Shaping a minibinder against a DUF5666 protein

The target is a DUF5666 domain-containing protein from Flavobacteriaceae. Its site spans strands and neighboring loops, mixing acidic side chains with hydrophobic and aromatic ones.

Target sequence: MKSFSTFAAGIILLFSLACASSSQEEINEYSGTIESVGMTSYQYGTHTLEVGEAFYALKSDTVDLGNFVGKTVTIKATKVPGYPIDGGPIYLNVISIKD

The starting minibinder, 86 residues long: SQYAYFKKKFRIRFEMFIAYVQHKYKVSFPKEKIEEFREKIEKKFMKENPDIEDLSEEEIQQKINDFFDKLENSEEFKKFYAENAQ

Predicted starting complex, target first:
């Protein structure tokens, strides 16, 4: 009996390859201060990079952003596809941080 | 100053709130009406928190977060939505 997870994983893999090919974003550098904003009611992660009066929303699968709250850093990040939504901030996926 | 910290953090949370509700409800609000609403609720926040200059940055952030957690269900937002959603 084939499991639902095995079948779903196969289908997701095929879509993921196509999406990754079409949705890869250029890595750029951004400098600013990392801050926490809480996330439960937003679809923009739990952190921001503040640059003067402007800001970017942040997430990361590779960096624990909470360890950098209050620090001015340079990040390497990609833009999350499908953002900004409806006049909101640019959303960044943080790859690495220089402290 | 604590007032400058408040203004910056309030603006950030407000911009995220507007993007969130426009996305959630599949609506847009006119930019002029968004700014009018920000001014109105910022004044409300200041009336509720007259001691802002005496607060730590952590306390200010917590009060801002608490205010915005309630905002979507408030009468102020419900009226704003009803009058301005497109």
């Amino acid at each position: 009996m084939k499991s639902f997870s095995t079948f779903a994983a196969g289908i997701i893999l095929l879509f993921s390859l196509a999406c990754a090919s079409s949705s890869q974003e250029e890595i750029n550098e951004y400098s600013g201060t990392i801050e926490s904003v809480g996330m439960t009611s937003y679809q923009y992660g739990t952190h921001t990079l503040e640059v003067g009066e402007a800001f970017y929303a942040l997430k990361s699968d590779t960096v624990d952003l909470g360890n950098f709250v209050g620090k001015t850093v340079t990040i390497k990040a990609t833009k999350v596809p499908g953002y900004p939504i409806d006049g909101g901030p640019i959303y960044l996926n943080v790859i690495s941080i220089k402290d | 100053s604590q007032y400058a910290y408040f203004k910056k953090k309030f603006r950030i949370r407000f911009e995220m709130f507007i993007a969130y509700v426009q996305h959630k409800y599949k609506v847009s609000f006119p930019k002029e009406k968004i700014e009018e609403f920000r001014e109105k609720i910022e004044k409300k926040f200041m009336k509720e928190n007259p001691d802002i200059e005496d607060l730590s940055e952590e306390e200010i952030q917590q009060k801002i977060n608490d205010f915005f957690d309630k905002l979507e269900n408030s009468e102020e937002f419900k009226k704003f939505y009803a009058e301005n959603a497109q």

The binder's first helix runs from the target's Glu35 and Glu50, past Phe55 and Val37, to loops carrying Tyr42, Ile85 and Asp86. Each step makes replacements in the template, the best binder so far. All structures and effects on binding here are computed predictions, not measurements.

Step 1. In the variant with leucine in place of Lys8 and serine in place of Met16, the binder's predicted hold is weaker. Lys8 forms a salt bridge with target Glu50, while Met16 rests against target Val37, Tyr44 and Phe55. Losing either the charge or the hydrophobic bulk could hurt, but the variant cannot be placed reliably.

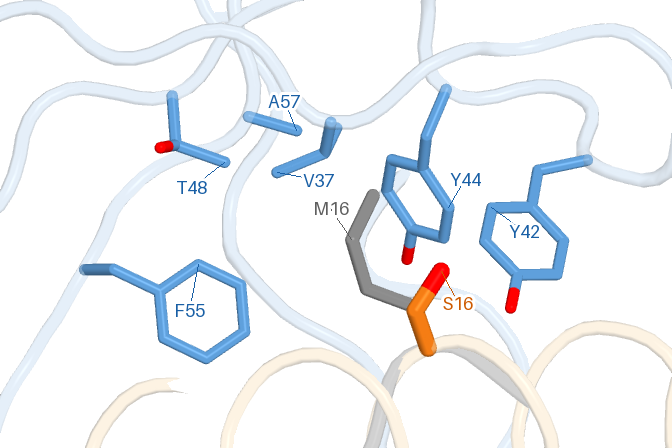
Serine (orange) in place of Met16 (gray), overlaid on the earlier pose, with target residues including Val37, Tyr44 and Phe55 in blue. Dashes in these pictures mark polar contacts in a single prediction; the description keeps to bonds found in a majority of the models.

Step 2. With glutamine in place of Lys8 and aspartate in place of Glu15, the modelled hold loosens. Glutamine cannot form the salt bridge to target Glu50, and aspartate shortens a side chain that leans on target Phe55. The new pose is uncertain, so both explanations are tentative.

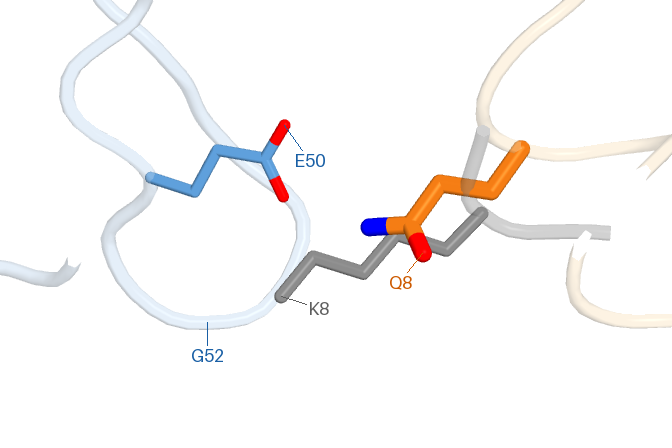
Glutamine in place of Lys8, near target Glu50 and Gly52.

Step 3. Due to histidine in place of Lys9 and asparagine in place of Glu15, the predicted interaction is undermined. Lys9 pairs with target Glu35 and Glu50, a role that probably suits a shorter, mostly neutral histidine poorly. No dependable pose emerges, and asparagine may share the blame.

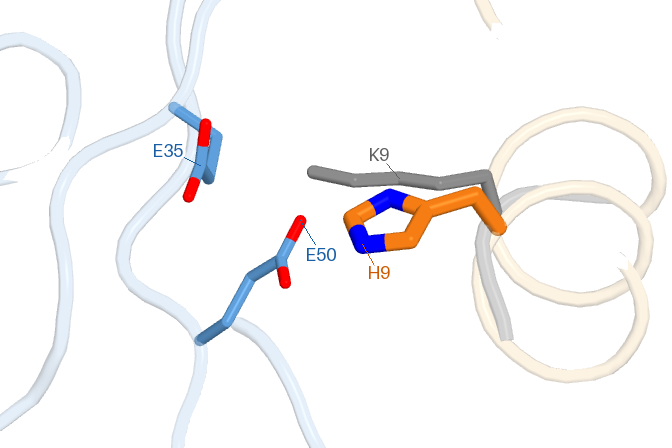
Histidine in place of Lys9, overlaid on the earlier pose beside target Glu35 and Glu50.

Step 4. In the variant with alanine in place of Ile12 and aspartate in place of Glu15, the computed hold is weaker. Both original residues touch target Phe55, and Ile12 also meets target Glu50. Smaller side chains plausibly leave this patch less covered, though the new arrangement is unclear.

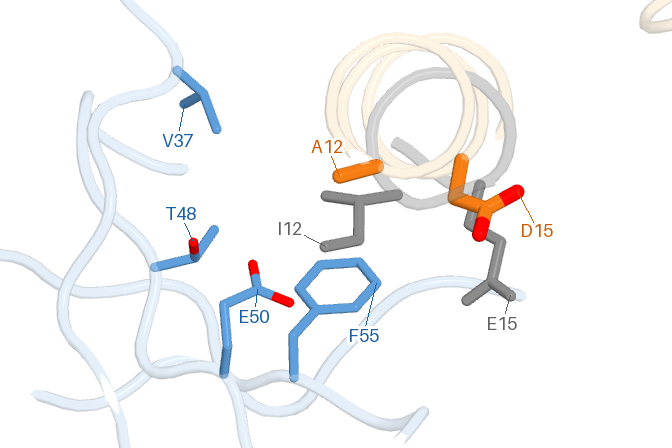
Alanine in place of Ile12 and aspartate in place of Glu15, near target Glu50 and Phe55.

Step 5. With arginine in place of Lys9, the predicted hold tightens. Arginine keeps the salt bridge to target Glu50 and still touches Glu35, trading that second salt bridge for a hydrogen bond to the target's Ser36 backbone. Its broad charged tip may help it span these partners. Binder Gln61 also gains contact with target Val37. This becomes the template.

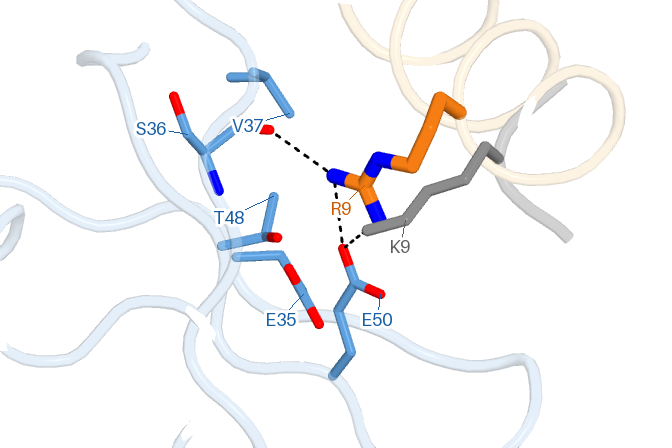
Arginine in place of Lys9, with target Glu35, Ser36 and Glu50.

Step 6. Due to alanine in place of Lys8 and aspartate in place of Glu15, the modelled interaction is badly undermined. Alanine can reproduce neither lysine's salt bridge to target Glu50 nor its hydrogen bond to the target's Gly52 backbone. Aspartate may also cover target Phe55 less well, but there is no trustworthy pose to check.

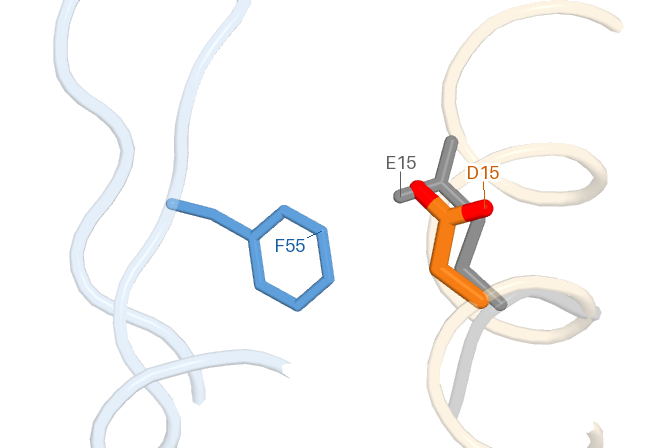
Aspartate in place of Glu15, beside target Phe55.

Step 7. In the variant with glutamine in place of Ile12 and isoleucine in place of Ala19, the predicted hold is much weaker. Glutamine brings a polar group to the hydrophobic contact with target Phe55. Ala19 only grazes target Tyr44, Ile85, Asp86 and Gly88, where a branched side chain might crowd the loops. Either could explain why no clear pose forms.

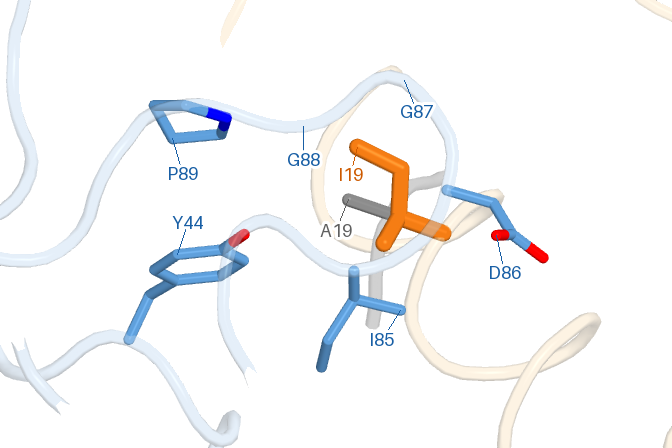
Isoleucine in place of Ala19, near target Tyr44 and the loop from Ile85 to Pro89.

Step 8. With methionine in place of Ile12 and valine in place of Glu15, the computed hold loosens. Both still meet target Phe55, and methionine adds target Thr48. However, binder Arg11, Arg13 and Gln61 lose their respective contacts with target Glu53, Thr40 and Val37, suggesting that the new packing disturbs the wider fit.

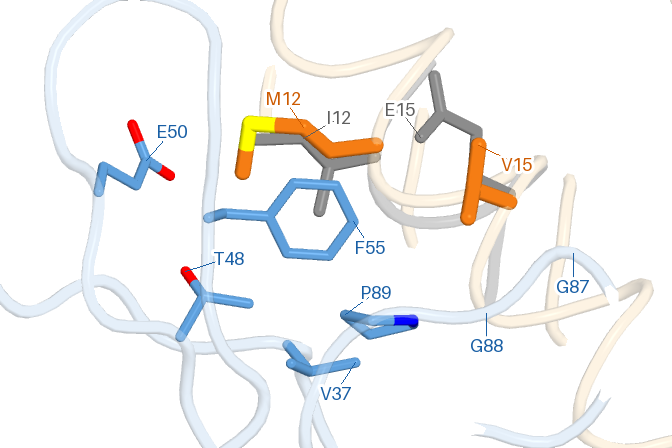
Methionine in place of Ile12 and valine in place of Glu15, with target Thr48, Glu50 and Phe55.

Step 9. With glutamate in place of Val27, the predicted interaction is essentially undisturbed. Neither side chain at this binder loop position keeps steady contact with the target, which probably explains the indifference. The template keeps valine.

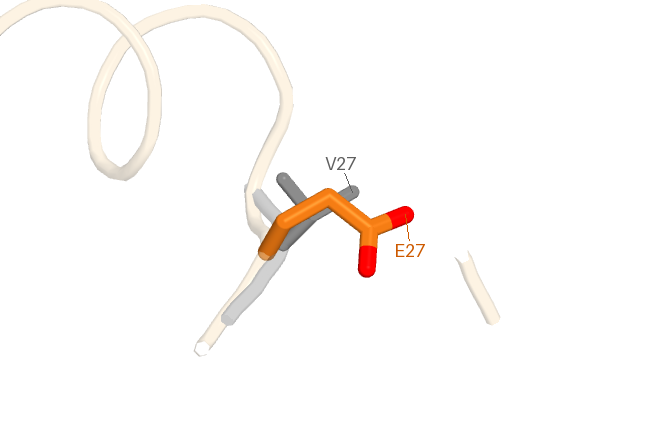
Glutamate in place of Val27, the old binder overlaid on the new pose, with no target residue close enough to draw.

Step 10. In the variant with tyrosine in place of Arg11 and tryptophan in place of His23, the expected hold is far weaker. Tyrosine gives up arginine's salt bridge to target Glu53, and tryptophan may be too bulky where histidine meets target Ile85. The variant's placement is unresolved, and neither replacement can be singled out.

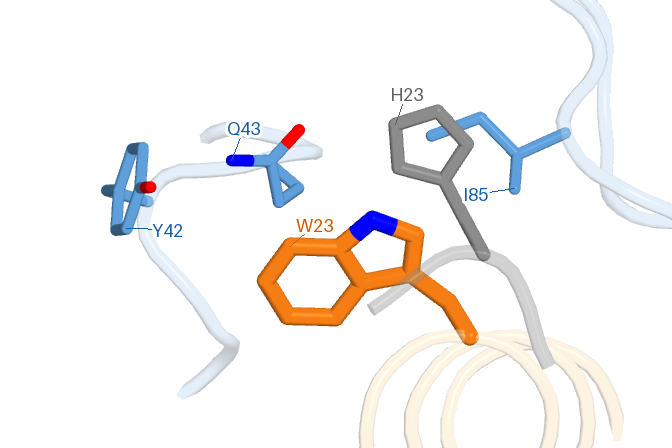
Tryptophan in place of His23, near target Tyr42, Gln43 and Ile85.

Step 11. With leucine in place of both Glu15 and His23, the modelled hold is about the same. Leu15 still covers target Phe55, hinting that this contact needs carbon surface more than charge. Leu23 keeps target Ile85 and adds Gln43 and Tyr83, while binder Gln61 loses target Val37. Gains and losses may cancel, and the template stays.

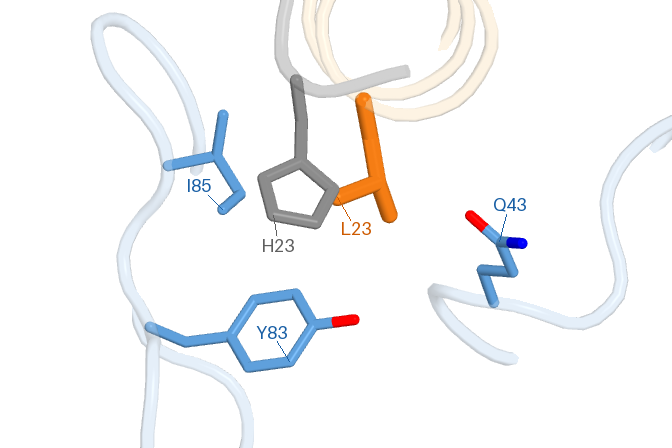
Leucine in place of His23, with target Gln43, Tyr83 and Ile85.

Step 12. Due to lysine in place of Arg9 and leucine in place of Met46, the predicted interaction is undermined. Lysine pairs with target Glu35 and Glu50 but lacks arginine's bond to the target's Ser36 backbone, and binder Arg13 and Gln61 also lose contacts. Position 46, in the second helix, has no lasting target contact. Together with step 5, this points to lysine.

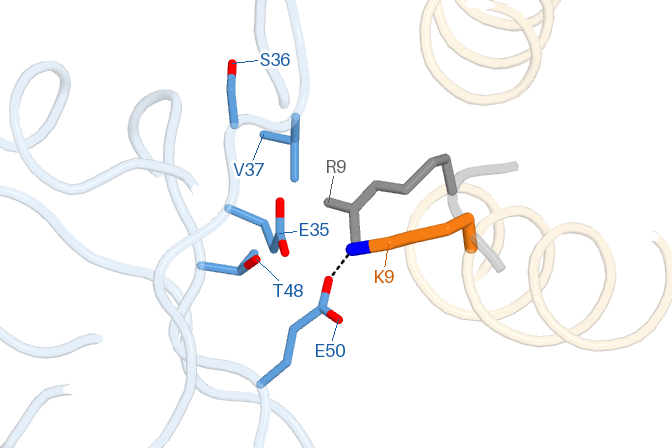
Lysine in place of Arg9, with target Glu35, Ser36 and Glu50.

Step 13. In the variant with histidine in place of Arg13 and leucine in place of Gln61, the predicted hold is much stronger. Where arginine touches target Thr40, histidine nestles against target Val37 and Tyr42, hydrogen bonding to the valine's backbone and to the tyrosine. In the third helix, Leu61 swaps a hydrogen bond to target Ser36 for packing and keeps target Val37. Binder Phe68 also reaches target Tyr42. Better coverage of this largely hydrophobic patch is the likely gain, and both replacements enter the template.

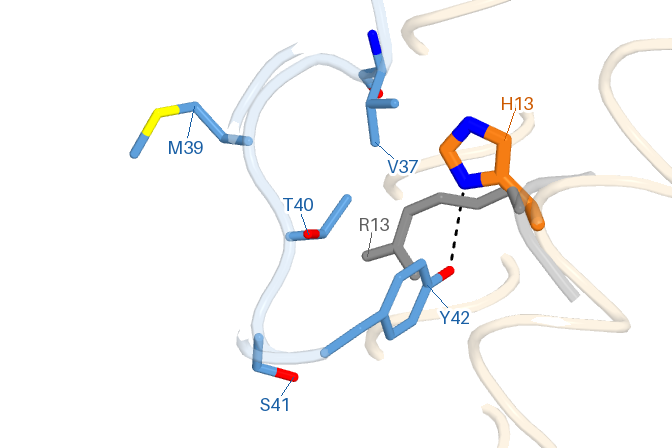
Histidine in place of Arg13, with target Val37, Thr40 and Tyr42.

Step 14. With lysine in place of Ile34 and tyrosine in place of Phe68, the computed hold tightens. Position 34, in the second helix, has no steady target contact, and either ring at position 68 lies against target Tyr42. The contacts do not explain the gain. Both replacements are carried forward.

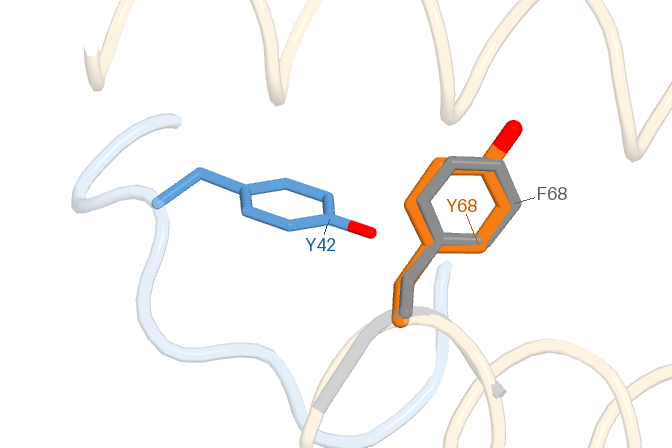
Tyrosine in place of Phe68, beside target Tyr42.

Step 15. Due to phenylalanine in place of Tyr5 and leucine in place of Ile12, the modelled interaction is severely undermined. Leucine keeps target Phe55 but loses Glu50, although binder Arg9 and Met16 gain contacts with target Ser36 and Pro89, respectively. Isoleucine's shape may matter here. Position 5 makes no stable target contact, but an indirect effect remains possible.

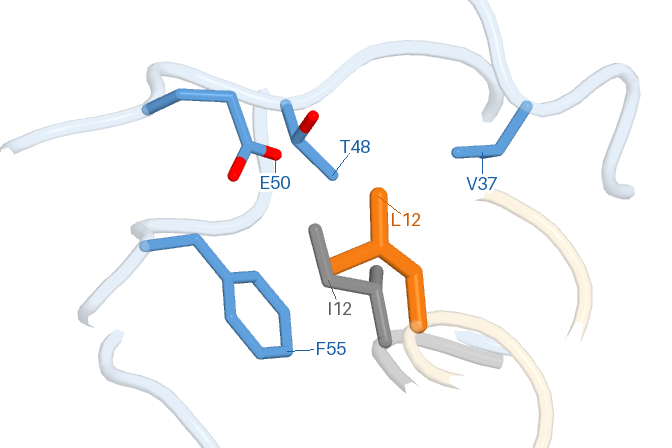
Leucine in place of Ile12, near target Glu50 and Phe55.

Step 16. In the variant with leucine in place of His23 and phenylalanine in place of Tyr68, the predicted hold is far weaker. In this template, unlike that of step 11, His23 hydrogen bonds to target Asp86. Leucine touches target Tyr83 and Ile85 but loses that bonding, which may now be costly. Phe68 still meets target Tyr42, yet it reverses part of step 14 and could contribute.

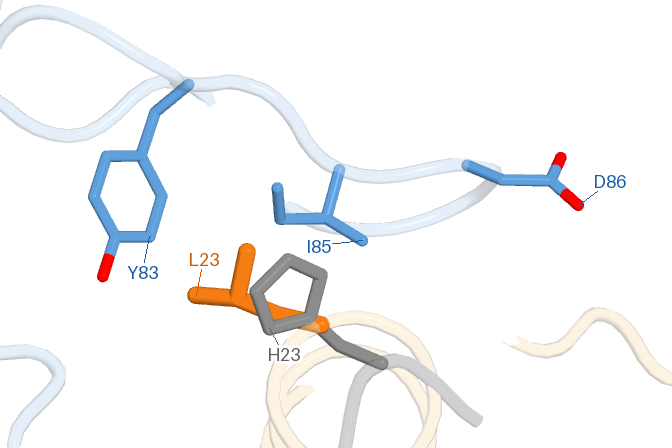
Leucine in place of His23, with target Tyr83, Ile85 and Asp86.

Step 17. With glycine in place of Ala19 and phenylalanine in place of Leu61, the expected hold is roughly unchanged. Glycine just brushes target Tyr44, while phenylalanine extends across target Ser36, Val37 and Gly38. Binder Met16 and Tyr20 gain contacts as Arg9 and Asn65 lose some, apparently an even trade. Neither replacement is kept.

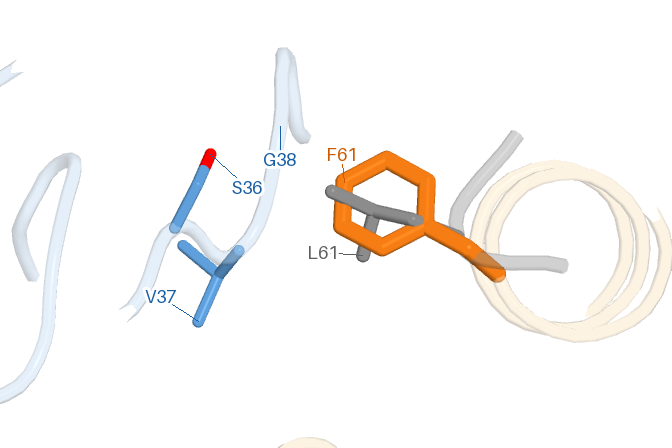
Phenylalanine in place of Leu61, with target Ser36, Val37 and Gly38.

Step 18. Due to arginine in place of Ala19 and methionine in place of Leu61, the predicted interaction is sharply undermined. Arginine reaches target Tyr44, Gly88 and Pro89, but methionine loses target Val37 and only skims Ser36. Binder Arg9, Tyr20 and Asn65 also lose contacts. Arginine may wedge the partners apart, or methionine may fit poorly.

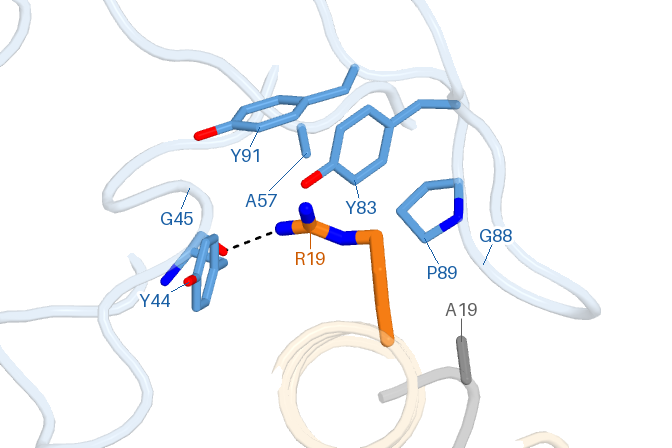
Arginine in place of Ala19, near target Tyr44, Gly88 and Pro89.

The best design is the template from step 14, carrying Arg9, His13, Lys34, Leu61 and Tyr68. It is predicted to bind far better than the start, with a confidently modelled interface.

Final sequence: SQYAYFKKRFRIHFEMFIAYVQHKYKVSFPKEKKEEFREKIEKKFMKENPDIEDLSEEEILQKINDFYDKLENSEEFKKFYAENAQ

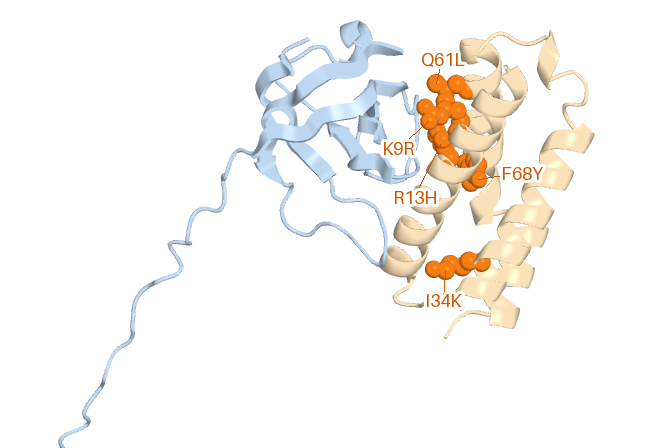
The final complex, with the target pale blue, the binder pale orange and side chains that differ from the start as orange spheres.

The predictions favor a binder with positive charges facing target Glu50: lysine at position 8 and, at 9, arginine over lysine. Target Phe55 is best covered by binder Ile12 and Met16, helped by glutamate or perhaps leucine at 15. Around target Val37 and Tyr42, the favored combination is binder His13, Leu61 and Tyr68, supported by Phe17, Tyr20 and Asn65. Binder Gln22 and His23 supply hydrogen bonds to target Asp86.

The predictions argue against neutralizing binder positions 8 and 9, reshaping Ile12, shrinking positions 15 and 16, or adding bulk at 19, although these warnings come from paired replacements. They favor side chains that add contact while preserving the fit of the rest of the interface.